Mutations in a nanobody designed against bacterial cytidine deaminase

The target is a bacterial cytidine deaminase: MSSNGGTTSPGDEDLVRIASLTRQRAYAPYSQYRVGAAIRTRRGKVTAGANVENASYGLTVCAERNAVFQAVNAGEKGFEVIAVVADDLPRPCGACLQVLTEFCEPELRVILASAAGAREVARLADLLPRPFKLEQRD

The starting nanobody, numbered sequentially rather than by an antibody scheme: QVQLVETGGGLVQPGGSLRLSCTASGFTDHSGPETWYRQAPGKQRELVAVIFTGGGTANYTDSVRGRFTISRDNTKNMVYLQMNSLKPEDTAVYYCNVHLSESWGQGTQVTVSS

The predicted pose of the binder on its target:
């Protein structure tokens, strides 16, 4: 059970591997904490990103946001799963979870994976159950 | 139905090169990621390379970075893996995959020995 913090499919493990490869492209010279993420739509499209640190840490963009921003800019919708990989089990910050909530349904599966093989799977709604929301205007 | 056919494997000496080809059918477009995996005897299948759609970034596992190149020809519905500076440790059956499909081809054997 410790190697799987929840249930993952073979396709989920391939997504984790893509996130893990993408993690190698992180820019993290200050913390040396490299994170990779890969997000998949229900139609099977995948985008991936890694964290990009800034010396002013508040300007750092996390892997999750880089992955989803690329997908949104490509016009993608309907996300089913995101994988996030780091040395230890990552814990997406509230800002990253709020960004995911903007584009993803509460049922989005979030796979948290460590380099050593630990896994945890949660729904987005379980990680951020009452996100801030505004109604869209016409 | 997704069908995957890998070709181009063979026996080469260390330092040699091979180009693997993958034909994928049963997709309506090729906007998802294309990957190459390999499986050495007695080992688990490992991801070697990935390329994303739209002229996207390619990425590689550390053991092959700088030596292998994944590419795609959308007009021919083909995915390639150019393997240079081959080492005995690269010996494996190589498999392609598209859109993280759970279907696999038979793979193509690459053997690197002196």
């Amino acid at each position: 059970m410790s190697s799987n913090g929840g249930t993952t499919s073979p396709g989920d493990e391939d997504l984790v591997r893509i996130a893990s490869l993408t993690r190698q492209r992180a820019y993290a010279p200050y913390s040396q904490y490299r994170v990779g993420a890969a997000i998949r739509t229900r139609r099977g499209k995948v985008t991936a990103g890694a964290n990009v640190e800034n010396a002013s840490y508040g300007l750092t963009v996390c892997a999750e946001r880089n992955a989803v921003f690329q997908a949104v800019n490509a016009g993608e919708k309907g996300f089913e799963v995101i994988a996030v990989v780091a040395d230890d089990l990552p814990r997406p910050c509230g800002a990253c979870l709020q960004v995911l909530t903007e584009f993803c349904e509460p049922e989005l599966r979030v796979i948290l994976a460590s380099a050593a093989g630990a896994r945890e799977v949660a729904r987005l709604a379980d990680l951020l159950p009452r996100p801030f929301k505004l109604e869209q205007r016409d | 139905q997704v069908q995957l056919v890998e070709t181009g494997g063979g026996l080469v000496q260390p330092g040699g090169s091979l180009r693997l080809s993958c034909t994928a059918s049963g997709f309506t477009d090729h906007s998802g990621p294309e990957t190459w995996y390999r499986q050495a005897p007695g080992k688990q299948r490992e991801l070697v390379a990935v390329i994303f759609t739209g002229g996207g970034t390619a990425n590689y596992t550390d053991s092959v970075r700088g030596r292998f190149t994944i590419s795609r020809d959308n007009t021919k519905n083909m995915v390639y893996l150019q393997m240079n500076s081959l080492k005995p440790e690269d010996t494996a059956v190589y498999y392609c995959n598209v859109h993280l499909s759970e279907s696999w081809g038979q793979g193509t054997q690459v053997t690197v020995s002196s």

All structures and binding effects described here are computed predictions, not experimental observations.

The first mutant changes Gly54 to Asn in CDR2 and His99 to Asn in CDR3, and is predicted to improve binding. Gly54 has no stable contact, whereas Asn54 grazes the target's Lys45, Val46, Thr47 and Ala74. His99 brushes target Gly44, while Asn99 finds no lasting partner in this model. The binder's Asn59 also gains a hydrogen bond to target Thr22. Neither mutation can take the credit alone, and both are carried forward in the best design so far.

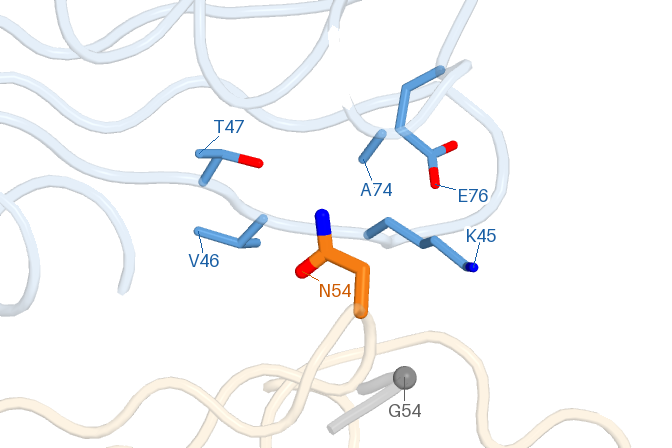
Gly54 to Asn, with the old binder laid onto the new pose, the old residue in gray, the new side chain in orange and target Lys45, Val46, Thr47 and Ala74 in blue. In every panel, a dashed line is a polar contact in that particular model; the description keeps to bonds found in a majority of the models.

Phe52 to Pro in CDR2, together with Leu100 to Trp in CDR3, is predicted to impair binding severely. In the best design so far, Phe52 rests on the target's Ile18, Val46 and Ala48, and Leu100 lies against the target helix at Asp14 and Ile18. The mutant cannot be placed reliably on the target. Proline removes an aromatic surface and constrains the backbone, while tryptophan may be too bulky; either could be responsible.

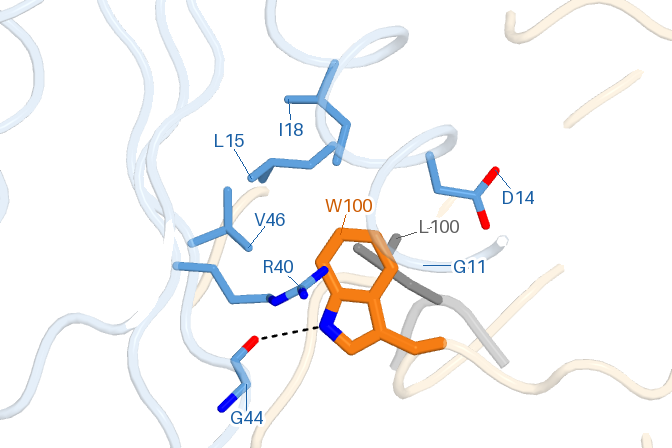
Leu100 to Trp, with target Asp14, Leu15, Ile18, Arg40 and Val46.

Leu100 to Ala, on its own, is predicted to impair binding greatly. No dependable pose emerges, so the new contacts are unknown. A methyl group probably cannot reach across target Asp14 and Ile18 as leucine does, leaving nonpolar surface uncovered. Leu100 stays.

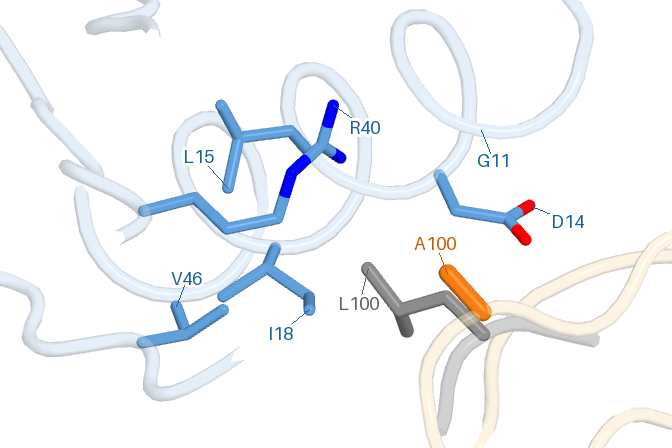
Leu100 to Ala, with target Asp14, Leu15, Ile18 and Val46.

The next mutant combines Asp29 to Tyr in CDR1, Asn54 to Tyr in CDR2 and Glu102 to Trp in CDR3. It is predicted to impair binding heavily and is set aside. Beforehand, Asp29 skims target Arg43, Asn54 makes its light contacts around target Thr47, and Glu102 leans on target Pro10. Afterwards the pose is uncertain. The large rings may crowd the rim of the interface, or the lost negative charges may matter, but these effects cannot be separated.

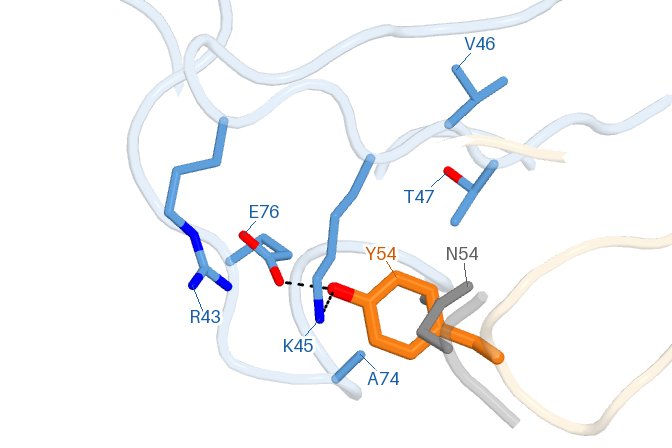
Asn54 to Tyr, with target Lys45, Val46, Thr47 and Ala74.

Pro33 to Ala in CDR1 is predicted to improve binding greatly, and this becomes the best design so far. Both residues sit against target Val46, so the differences lie elsewhere. The binder's Asp29 gains a salt bridge to target Lys45, its Ser31 goes from touching that lysine to hydrogen bonding with it, and its Tyr37 settles against target Asp14. The binder gives up the bond from Asn59 to target Thr22 and the contact of Glu102 with target Pro10. Replacing proline frees the backbone and restores an amide NH, which plausibly lets CDR1 fit more closely along the target strand.

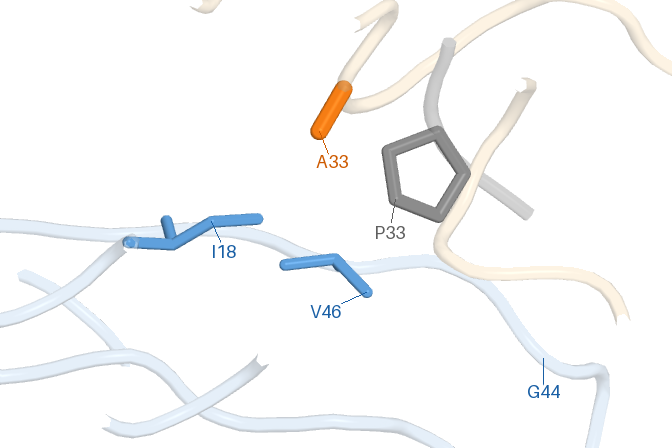
Pro33 to Ala, with target Ile18, Gly44 and Val46.

On this background, Phe52 to Val is predicted to impair binding sharply. The phenyl ring now spans from Ile18 on the target helix to Thr47 and Ala48 on the target strand, but valine reaches only Ala48. The binder's Val50 picks up target Ile18, while its Asn99, which in the best design so far engages target Lys45 and the backbone of Val46, loses those contacts. Shrinking this side chain seems to unsettle more than its immediate surroundings.

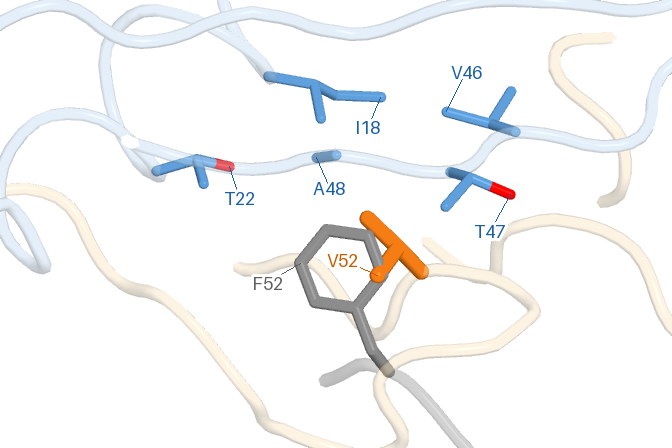
Phe52 to Val, with target Ile18, Thr47 and Ala48.

Pairing Ala33 to Asn with Asn99 to Asp is predicted to impair binding by a wide margin. Asn33 still meets target Val46, and Asp99 still lies against target Gly44 and Lys45. However, position 99 loses its backbone hydrogen bond to target Arg40 and its bond to the backbone of target Val46. The binder's Asp29 and Ser31 also release target Lys45, though the backbone of its His30 now bonds there, and its Leu47 leaves target Leu21. Unlike an amide, a carboxylate cannot donate a hydrogen bond to a backbone carbonyl, which may explain part of the loss, but Asn33 could contribute too.

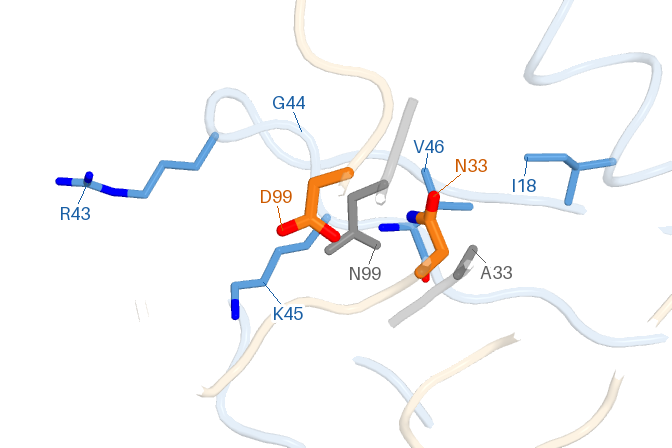
Asn99 to Asp and Ala33 to Asn, with target Gly44, Lys45 and Val46.

Phe52 to Leu is predicted to impair binding strongly. Like valine, leucine keeps target Ala48 but loses Ile18 and Thr47. Hydrophobicity alone is apparently insufficient, and the length and flat face of the ring seem necessary to bridge helix and strand.

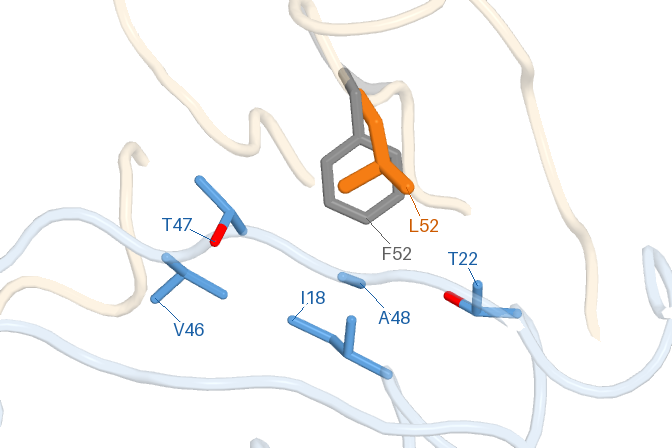
Phe52 to Leu, with target Ile18, Thr47 and Ala48.

With Ser31 to Thr in CDR1, predicted binding is essentially unchanged. Either hydroxyl forms a hydrogen bond to target Lys45, and the extra methyl group appears to add nothing. Serine is retained.

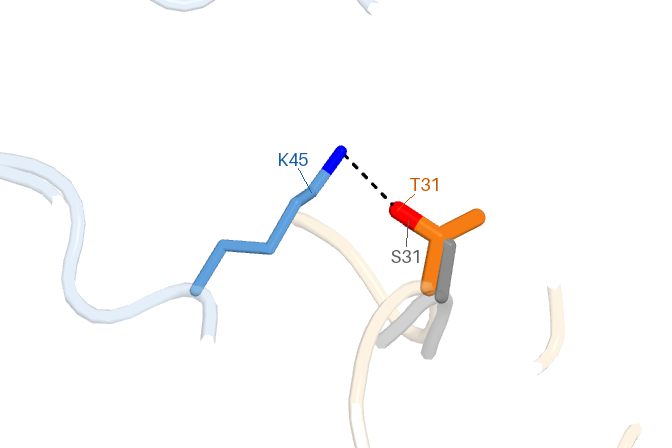
Ser31 to Thr, with target Lys45.

Ser31 to Tyr, combined with Ala58 to Ser in CDR2, is predicted to leave binding about the same. Tyr31 gives up serine's hydrogen bond to target Lys45, instead lying across the target's Lys45, Thr47 and Ala74 and bonding to the backbone of its Gln70. The backbone of binder Asp29 gains a bond to the same lysine. Position 58 bonds to target Arg25 through its main chain with either side chain. The gains and losses may simply cancel, and neither mutation is kept.

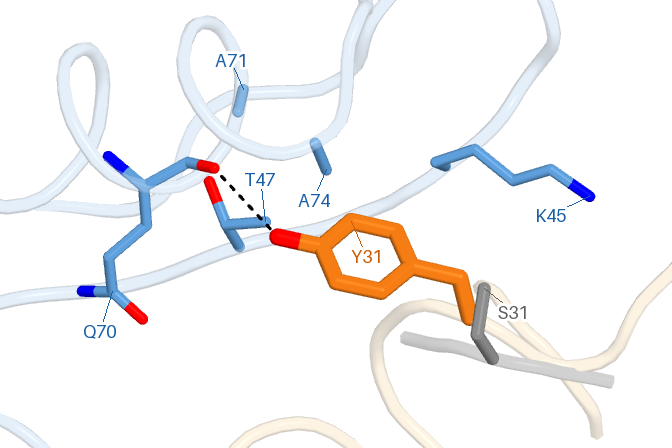
Ser31 to Tyr, with target Lys45, Thr47, Gln70 and Ala74.

Changing Phe52 to Arg is predicted to impair binding drastically. The mutant has no trustworthy pose. Arginine is long enough, but it would presumably put a charge on the largely nonpolar patch that the ring covers, around target Ile18 and Ala48.

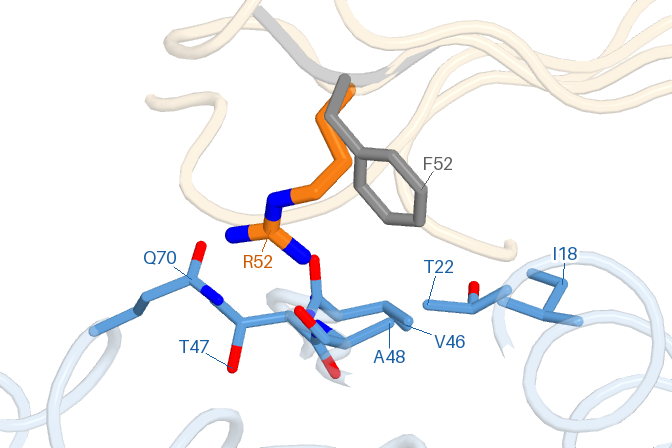
Phe52 to Arg, with the mutant laid onto the earlier design's pose beside target Ile18, Val46, Thr47, Ala48 and Gln70.

Gly56 to Asn in CDR2 makes no appreciable difference to predicted binding. Neither residue holds a contact with the target, which probably explains the tolerance. Glycine stays.

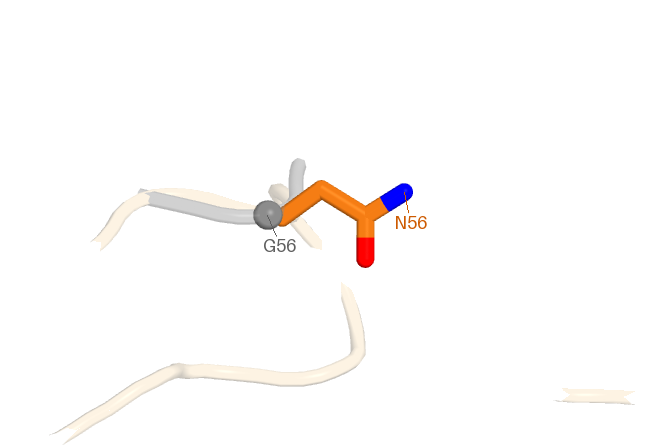
Gly56 to Asn, with no target residue near enough to be drawn.

Leu100 to Phe is predicted to impair binding severely. In the best design so far, Leu100 nestles among the target's Asp14, Leu15, Ile18 and Val46, and its backbone bonds to target Arg40. With phenylalanine, the binder finds no convincing placement. Taken with alanine, and less directly with the tryptophan double mutant, this suggests a pocket that leucine fills but a rigid ring cannot fit.

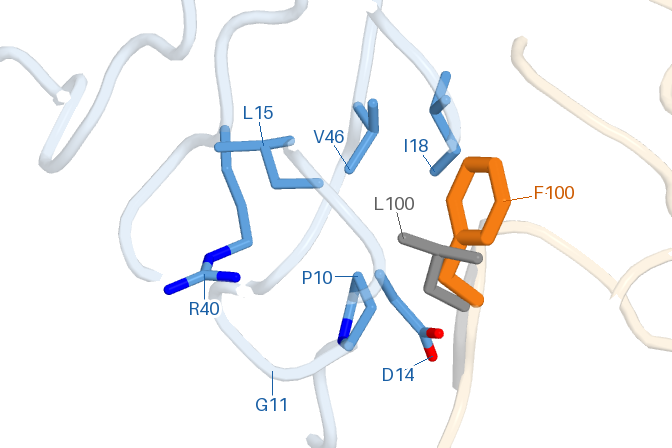
Leu100 to Phe, with target Asp14, Leu15, Ile18, Arg40 and Val46.

A mutant carrying His30 to Ile and Glu34 to Leu in CDR1, plus Gly55 to Thr in CDR2, is predicted to improve binding and becomes the best design so far. Positions 30 and 34 have no persistent target contact before or after. Thr55 just reaches target Gln70, where glycine has no partner. Meanwhile the binder's Asn54 gains a hydrogen bond to that glutamine, and its Val50 closes onto target Ile18. The benefit may come indirectly through loop shape, and cannot be assigned to any one mutation.

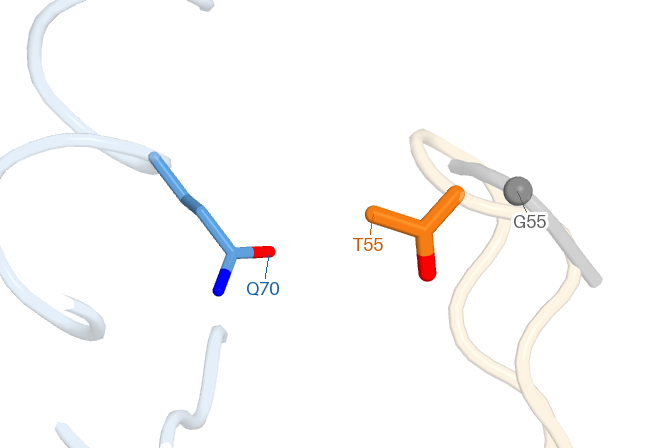
Gly55 to Thr, with target Gln70.

Asn99 to Ala is predicted to impair binding greatly, and is not kept. Asn99 lies along target Gly44 and Lys45, bonding through its side chain to the backbone of target Val46 and through its own backbone to target Arg40. Alanine merely brushes Gly44. The binder also loses the main-chain hydrogen bond between Ala33 and target Val46, the contact of Phe52 with target Thr47, and the bond from Asn54 to target Gln70. This single mutation suggests that the amide helps seat all three loops.

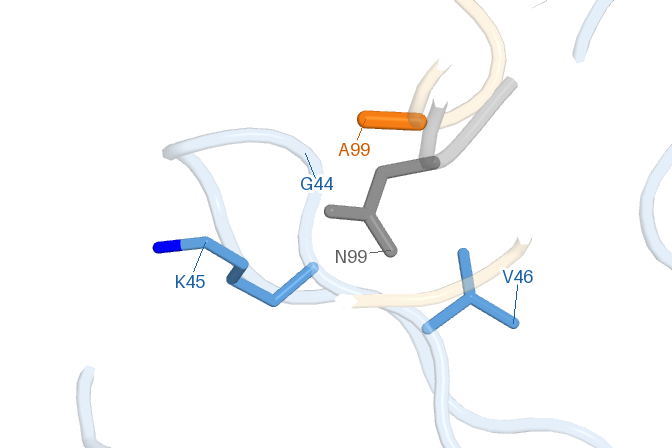
Asn99 to Ala, with target Gly44, Lys45 and Val46.

The best design overall carries His30 to Ile, Pro33 to Ala, Glu34 to Leu, Gly54 to Asn, Gly55 to Thr and His99 to Asn. It is predicted to bind far better than the starting nanobody, with a confidently modelled interface. Its sequence is: QVQLVETGGGLVQPGGSLRLSCTASGFTDISGALTWYRQAPGKQRELVAVIFTNTGTANYTDSVRGRFTISRDNTKNMVYLQMNSLKPEDTAVYYCNVNLSESWGQGTQVTVSS

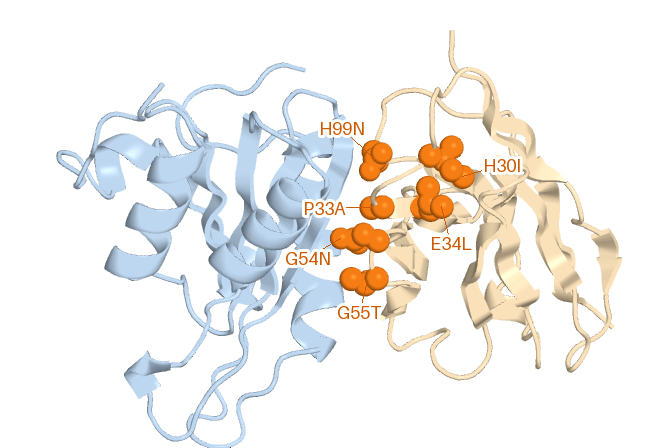
The whole final complex, with the target in pale blue, the binder in pale orange and the side chains that differ from the start as orange spheres.

The predictions favor a binder that covers the nonpolar surface between the target's helix, around Ile18, and its strand, around Val46 and Ala48. Shape appears to matter as much as hydrophobicity. Binder position 52 wants phenylalanine rather than valine, leucine or arginine, and position 100 wants leucine rather than alanine or an aromatic ring. The binder's Val50 and framework Leu47 extend this cover along the helix. Around it, binder Tyr37 bonds to target Asp14, binder Ala58 and Asn59 to target Arg25, and binder Tyr60 and Arg65 to target Gln24, although of these supporting positions only 58 is varied.

Along the target strand, the predictions favor hydrogen bonds to the backbone of Val46, from an asparagine side chain at binder position 99 and from the main chain of alanine at 33. Target Lys45 is met by an acidic residue at binder position 29 and a small hydroxyl at 31, and target Gln70 by the binder's Asn54. Binder positions 31, 56 and 58 tolerate the substitutions tried without gaining from them. For predicted binding, the things to avoid are proline at 33, loss of the amide at 99, and changes in size or shape at 52 and 100.